# Changing a nanobody against a bacterial DUF7660 domain-containing protein

Target sequence: MNPTLFELVNKVADETTFLNFLDALRKDKLANEEWANETIELFLDAAVEWGTASTNGLPYYEKPDNPWRRCAQILYMGKVYE

Starting nanobody sequence: QVQLVESGGGLVRTGGSLRLSCAASGSISVLKILKWYRQAPGLQREWIATIDLFGGLSYASSVEGRFTGSRENEETVYLYLNNLEPEDTAVYYCEVLLPRTKRSYWGQGTQVTVSS

Predicted starting complex, target first:
Amino acid sequence: MNPTLFELVNKVADETTFLNFLDALRKDKLANEEWANETIELFLDAAVEWGTASTNGLPYYEKPDNPWRRCAQILYMGKVYE
Amino acid sequence: QVQLVESGGGLVRTGGSLRLSCAASGSISVLKILKWYRQAPGLQREWIATIDLFGGLSYASSVEGRFTGSRENEETVYLYLNNLEPEDTAVYYCEVLLPRTKRSYWGQGTQVTVSS
């Protein structure tokens, strides 16, 4: 069973695991028609909006200390934030 | 529209255990904010657990240590109910909150009955 993007984002800890996540995100877009944010413009808008709103954490979100994981989370939210 | 289906309820004896599930139908992941509630007859709906955006868990004090949430995959979340007491008898609901639009969706509920 291949790990999900959710599992992969939670395992990001360094540049190598971040790039592995980014590649998985790219492949997911190529193969998957069910992105909440289907264009690059919508994706970037969602990532920026969530990333900005969560700079100091949120209710129900604990911001990680690891910057690679934080960046991966922002990219993940580009896909799913709705 | 998000469609949610709770399942896993039933009749158990005091001290028993159940596993509830909340599954999103179709094309929508339950990776948003997911909350579990319950409503006993004649009482107000009570929040019992939250699974946050990246899998962090929080619980109401009334169930902490006995109930455990988990995420199975992008479409299914479980709530494990252990050491059940008659006071846990209720209809259990999941809610998915879409934080950007601030919309929430509810399942129909699953009945849990705990007998003496």

The target's site combines helical residues, including Phe6, Asp45, Glu49, Trp50, Tyr76 and Met77, with loop residues such as Tyr60, Tyr81 and the terminal Glu82. Numbering is sequential along each chain, with no antibody scheme applied.

All structures and outcomes here are computed predictions, unverified by experiment. Each candidate is built on the best design so far and compared with it.

## Candidate 1: Arg100→Tyr

How does Arg100→Tyr, in the binder's CDR3, look for binding?

Prediction: Poor; binding deteriorates. Arginine forms salt bridges with target Asp45 and Glu49, packs against Ala46, Glu49, Tyr81 and Glu82, and hydrogen-bonds to the backbone of the last two. Tyrosine yields no reliable pose, perhaps because it lacks the charge. Arginine stays.

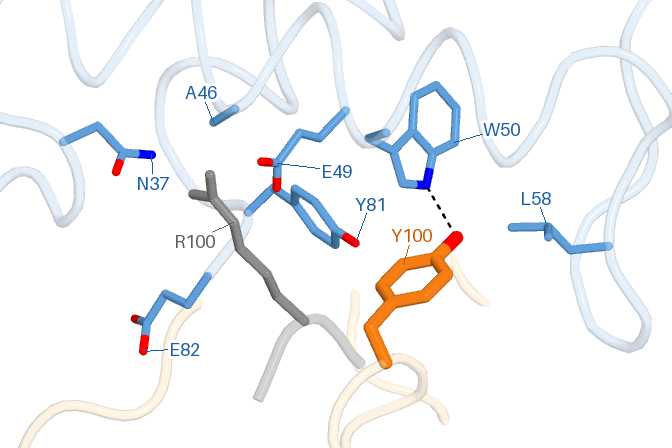
Arg100→Tyr near target Glu49, Trp50 and Tyr81, with the old side chain gray, the new one orange and target residues blue. The close-ups each come from a single predicted structure, whose polar contacts are dashed; the text follows the consensus of the predictions, so the two can differ.

## Candidate 2: Leu98→Lys

If the CDR3 variant Leu98→Lys were made, would it lose its grip?

Prediction: No, its grip stays about the same. Both side chains rest against target Glu82, and lysine adds a salt bridge. Exposed charge pairs often gain little over contact with water, which may apply here. Leucine stays.

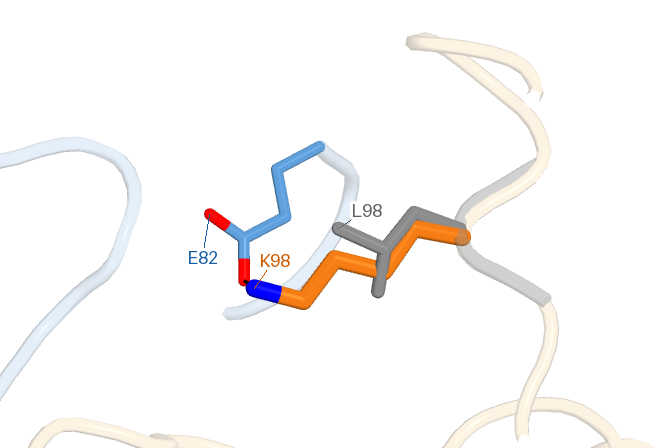
Leu98→Lys beside target Glu82.

## Candidate 3: Arg100→Leu

Does Arg100→Leu make a better or a worse binder?

Prediction: A much worse one. Leucine cannot reproduce arginine's salt bridges to target Asp45 and Glu49, and the model finds no convincing placement. The change is dropped.

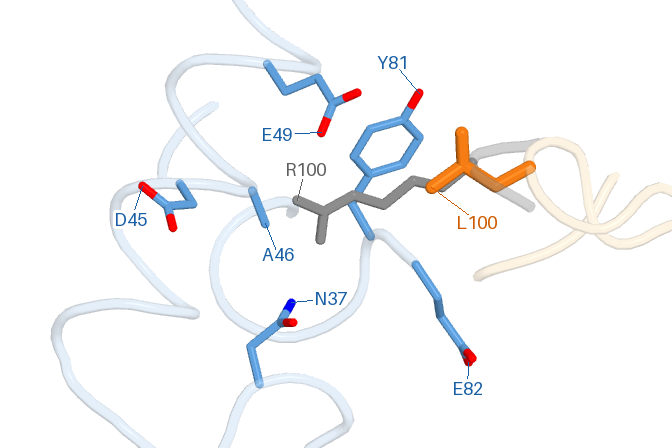
Arg100→Leu near target Asp45, Glu49 and Tyr81.

## Candidate 4: Arg100→Ala

Does Arg100→Ala help, hurt or make no difference?

Prediction: It hurts badly. Alanine gives up both the charge and the reach that arginine offers the target's acidic patch, and the pose is again uncertain. Arginine stays.

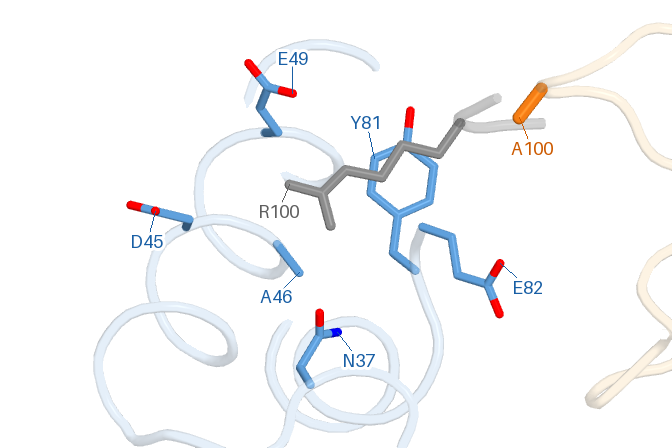
Arg100→Ala near target Asp45, Ala46 and Glu49.

## Candidate 5: Leu31→Ile

How does Leu31→Ile, in CDR1, look for binding?

Prediction: Unremarkable, with binding essentially unchanged. Leucine touches target Phe6 and Tyr76, while isoleucine makes no lasting contact. Binder Leu53 picks up both rings and binder Glu74 reaches Phe6, which may compensate. Leucine stays.

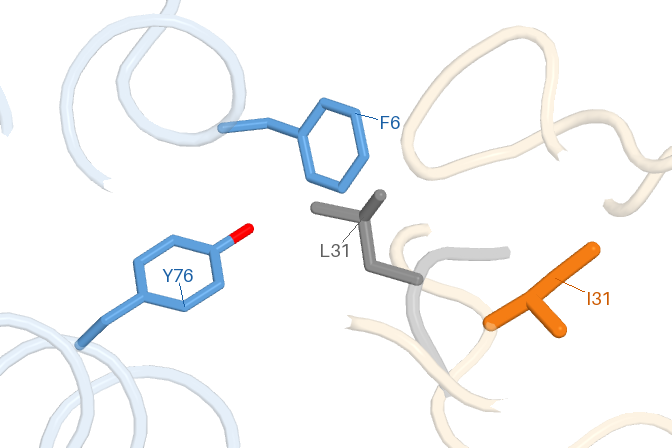
Leu31→Ile near target Phe6 and Tyr76.

## Candidate 6: Lys32→Leu

Would the CDR1 variant Lys32→Leu lose its grip?

Prediction: No, its grip tightens. Lysine's salt bridge to target Glu82 goes, but leucine packs against Met77, Val80 and Tyr81 as well as Glu82. The pose shifts, bringing binder Leu53 onto target Phe6 and Tyr76, and binder Glu74 onto Phe6. Covering this largely nonpolar surface seems worth more than the charge pair. Leu32 is carried forward.

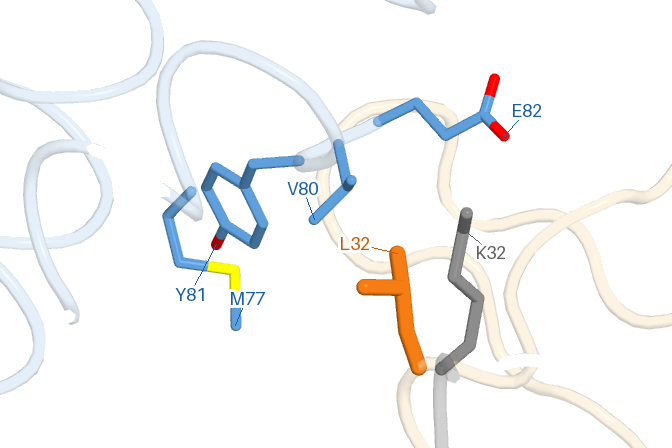
Lys32→Leu among target Met77, Val80, Tyr81 and Glu82.

## Candidate 7: Leu57→Ile

Is the binder better or worse with Leu57→Ile in CDR2?

Prediction: Neither; it stays comparable. Leucine has no consistent contact and isoleucine only grazes target Tyr60, so little seems to be at stake. The change is not kept.

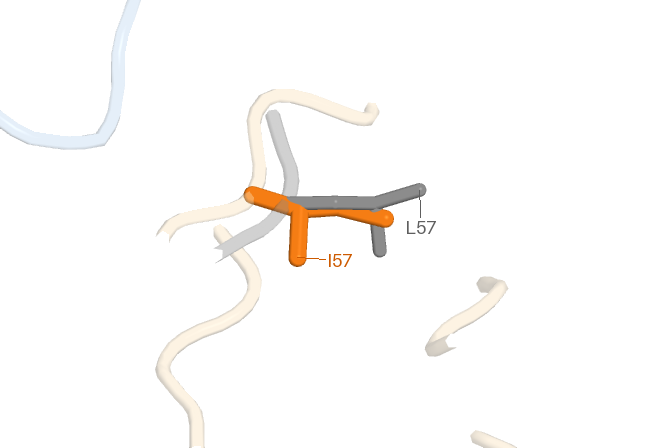
Leu57→Ile, with no target residue close enough to draw.

## Candidate 8: Arg100→Leu

With Leu32 in place, does Arg100→Leu help, hurt or make no difference?

Prediction: It hurts. This time leucine keeps the packing against target Ala46, Glu49, Tyr81 and Glu82 and the backbone hydrogen bond to Glu82, and binder Thr101 adds a similar bond. Gone are the salt bridges and the hydrogen bond arginine now makes to target Asn37. Filling the space is apparently not enough, and arginine stays.

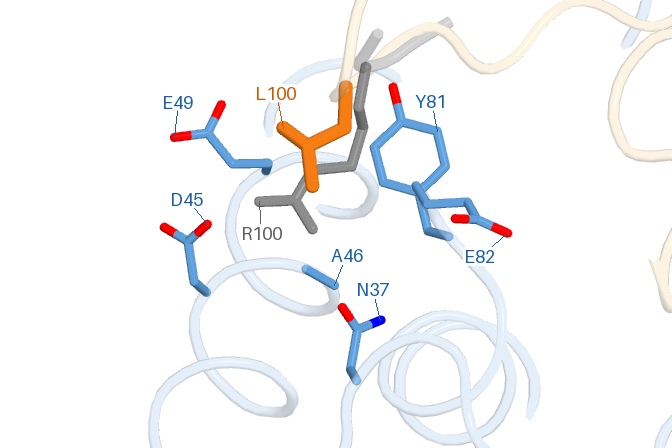
Arg100→Leu near target Asn37, Asp45 and Glu49.

## Candidate 9: Leu53→His and Phe54→Pro

How do Leu53→His and Phe54→Pro, both in CDR2, look for binding?

Prediction: Very poor; binding deteriorates sharply. Leucine covers target Phe6, Tyr76 and Met77, and phenylalanine nestles among Trp50, Tyr61, Gln73, Tyr76 and Met77. The variant has no dependable pose. Histidine adds polarity, while proline removes an aromatic ring and constrains the backbone. Either could be responsible, and neither is kept.

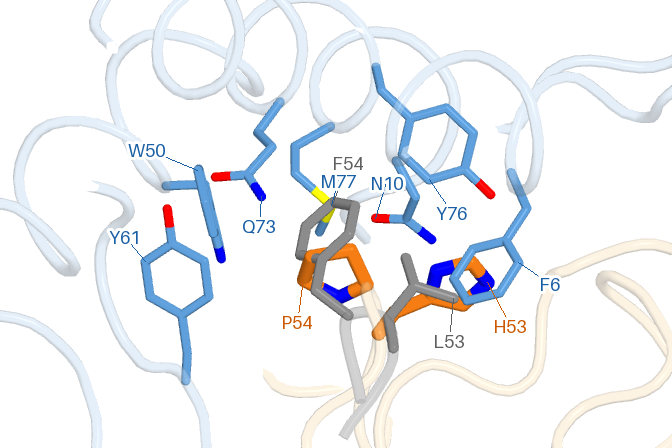
Leu53→His and Phe54→Pro near target Phe6, Trp50, Tyr76 and Met77.

## Candidate 10: Pro99→Val

Would the CDR3 variant Pro99→Val lose its grip?

Prediction: Yes, its grip loosens. Valine keeps proline's contact with target Tyr81 and adds a backbone hydrogen bond to Glu82. However, binder Leu32 leaves target Glu82, and binder Glu74 leaves target Tyr76. Proline's rigidity may help shape the loop, and it stays.

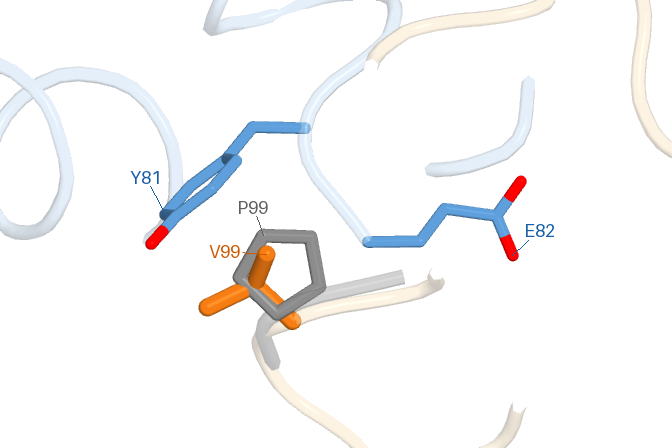
Pro99→Val beside target Tyr81 and Glu82.

## Candidate 11: Leu98→Ile

Does Leu98→Ile make a better or a worse binder?

Prediction: A worse one. Isoleucine still touches target Glu82, but binder Leu32 loses that residue and binder Leu53 loses target Phe6 and Tyr76. Binder Ile28 and Lys35 gain contacts with target Glu34 and Tyr60, respectively. Branching nearer the backbone may disturb the fit. The change is dropped.

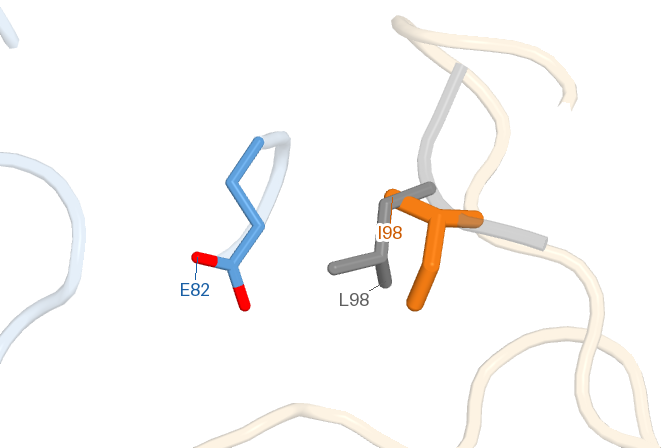
Leu98→Ile beside target Glu82.

## Candidate 12: Leu98→Phe

Does Leu98→Phe help, hurt or make no difference?

Prediction: It helps. Like leucine, phenylalanine lies against target Glu82, which gains binder Thr101 as a neighbor and loses binder Leu32. The broad ring may fit better, though the contacts alone do not explain the gain. Phe98 is carried forward.

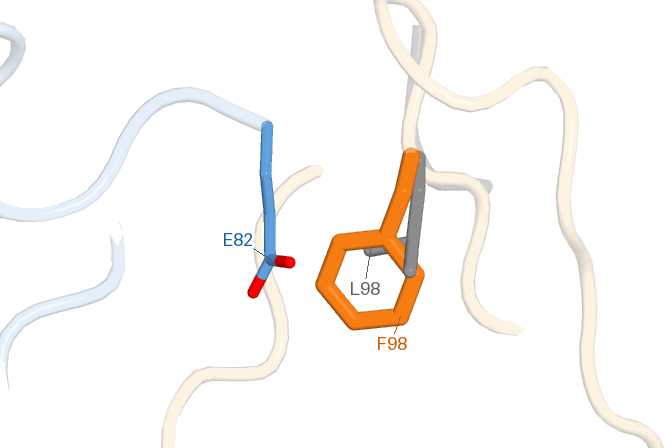
Leu98→Phe beside target Glu82.

## Candidate 13: Thr50→Val and Pro99→His

How do Thr50→Val in CDR2 and Pro99→His in CDR3 look for binding?

Prediction: Very poor; binding falls steeply. Valine preserves threonine's contact with target Tyr60. Histidine trades packing on target Tyr81 for a backbone hydrogen bond to Glu82. Binder Ile33, Phe54 and Thr101 lose contacts, while Leu32 and Ser58 gain some. Candidate 10 makes the loss of proline a suspect, but the effects cannot be separated. Neither change is kept.

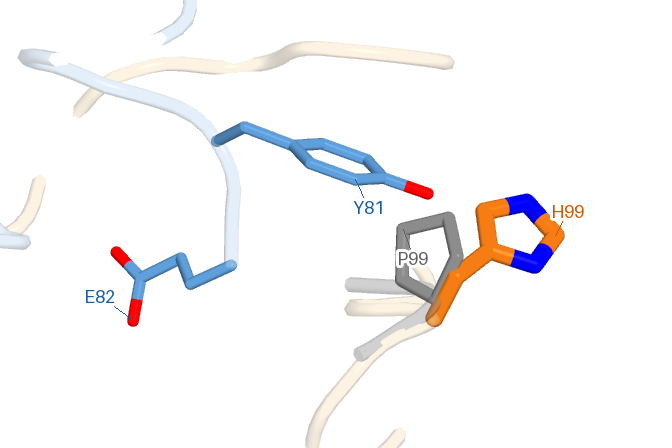
Pro99→His beside target Tyr81 and Glu82.

## Candidate 14: Asp52→Gly

Would the CDR2 variant Asp52→Gly lose its grip?

Prediction: No, it holds more tightly. Aspartate presses on target Tyr60, which glycine only brushes. Binder Phe54 gains target Phe6, while binder Leu53 loses target Met77. Removing a charge beside an aromatic ring, or freeing the loop to settle, could explain the benefit. Gly52 is carried forward.

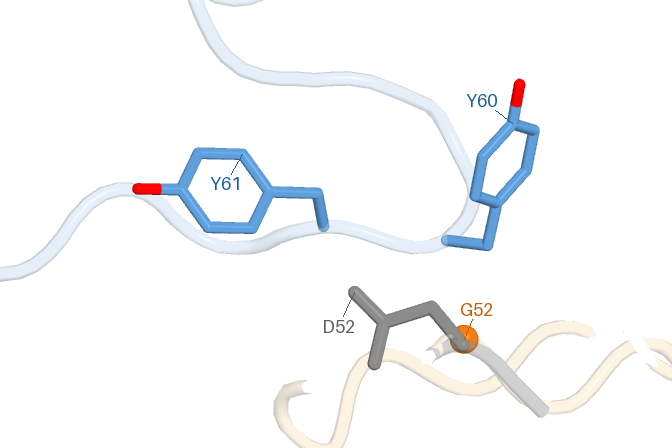
Asp52→Gly near target Tyr60 and Tyr61.

## Candidate 15: Leu53→Ile and Leu57→Ile

Is the binder better or worse with Leu53→Ile and Leu57→Ile?

Prediction: Better. Binder position 53 keeps target Phe6 and exchanges Tyr76 for Met77, remaining on nonpolar surface. Position 57 still only skims target Pro59 and Tyr60. Binder Ser58 gains target Pro59, and binder Asn73 gains target Phe6 as Phe54 leaves it. Leu57→Ile was neutral in an earlier design, which hints at Ile53 without isolating it. Both changes are carried forward.

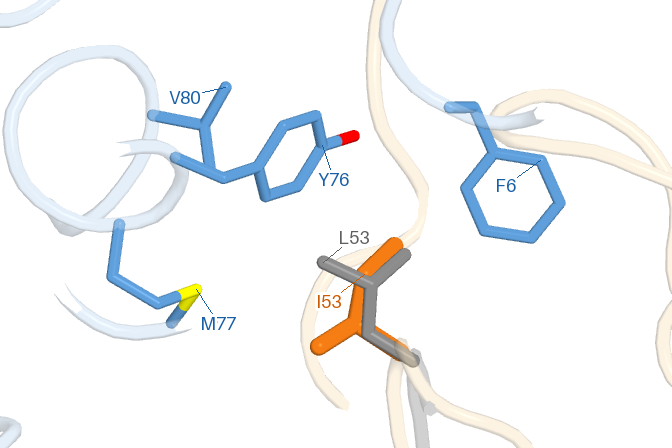
Leu53→Ile near target Phe6, Tyr76, Met77 and Val80.

## Candidate 16: Arg100→Lys

Does Arg100→Lys help, hurt or make no difference?

Prediction: It is about neutral. Lysine keeps the salt bridges to target Asp45 and Glu49, although it loses the Ala46 contact and the hydrogen bonds to Asn37 and the Tyr81 backbone. A long, positive side chain appears to be what matters. Arginine stays.

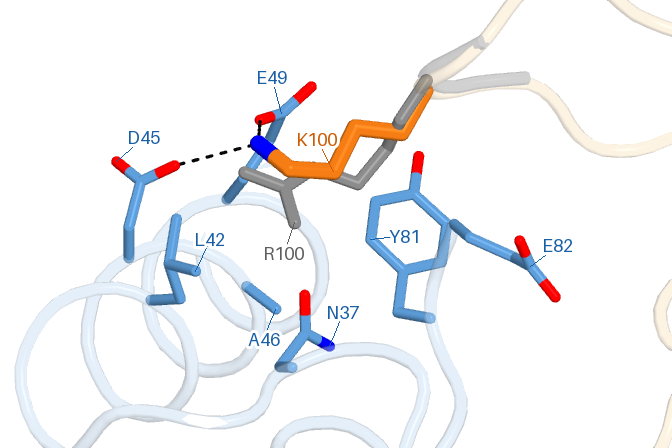
Arg100→Lys near target Asn37, Asp45 and Glu49.

## Candidate 17: Gly52→Gln and Arg100→Asp

How do Gly52→Gln and Arg100→Asp look for binding?

Prediction: Very poor; binding weakens greatly. Glutamine packs on target Tyr60 more than glycine does and hydrogen-bonds to the Tyr61 backbone. Aspartate replaces arginine's network with a hydrogen bond to target Tyr81. The pose shifts, and binder Leu32 and Ile53 leave target Met77. Repulsion from the acidic patch is plausible, but glutamine may contribute too. Neither change is kept.

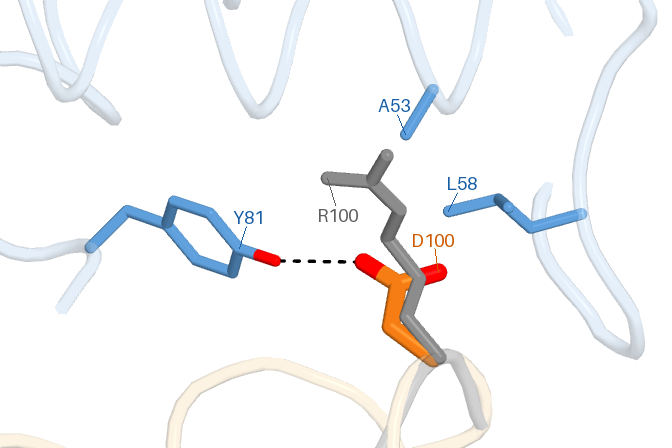
Arg100→Asp near target Ala53, Leu58 and Tyr81, with the old binder laid onto the new pose.

## The resulting design

Candidate 15 is the best overall, combining Lys32→Leu, Asp52→Gly, Leu53→Ile, Leu57→Ile and Leu98→Phe. It is predicted to bind far better than the starting nanobody, and its interface is modelled with confidence.

Final sequence: QVQLVESGGGLVRTGGSLRLSCAASGSISVLLILKWYRQAPGLQREWIATIGIFGGISYASSVEGRFTGSRENEETVYLYLNNLEPEDTAVYYCEVLFPRTKRSYWGQGTQVTVSS

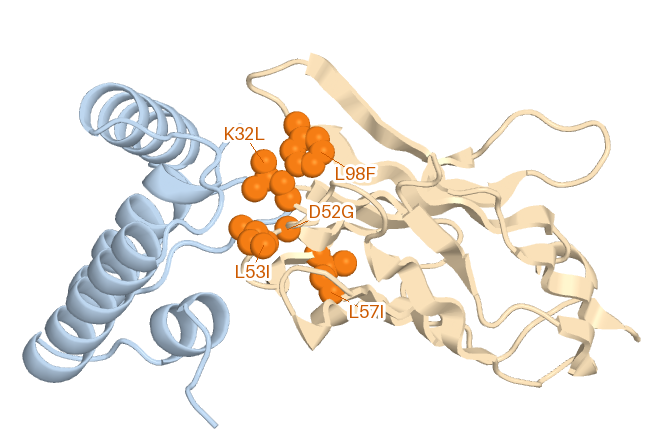
The whole final complex, with the target pale blue, the binder pale orange and side chains that differ from the start as orange spheres.

## What this target wants from a binder

The predictions favor a long, positive side chain, arginine or lysine, at binder position 100, facing target Asp45 and Glu49. Beside it they favor Pro99 against target Tyr81 and Phe98 against target Glu82.

Elsewhere they favor nonpolar packing, with binder Leu32 on target Met77 and Tyr81, and binder Ile53 on target Phe6 and Met77. Binder Phe54 sits among target Trp50, Tyr61 and Tyr76, though it is never varied alone. Glycine is preferred to aspartate at binder position 52, while positions 31 and 57 accept leucine or isoleucine.

The predictions argue against removing the positive charge at binder position 100, replacing Pro99, placing isoleucine at 98, or pairing His53 with Pro54. A salt bridge to target Glu82 is not worth seeking for its own sake, since adding one from position 98 brings no predicted gain and leucine outperforms lysine at position 32.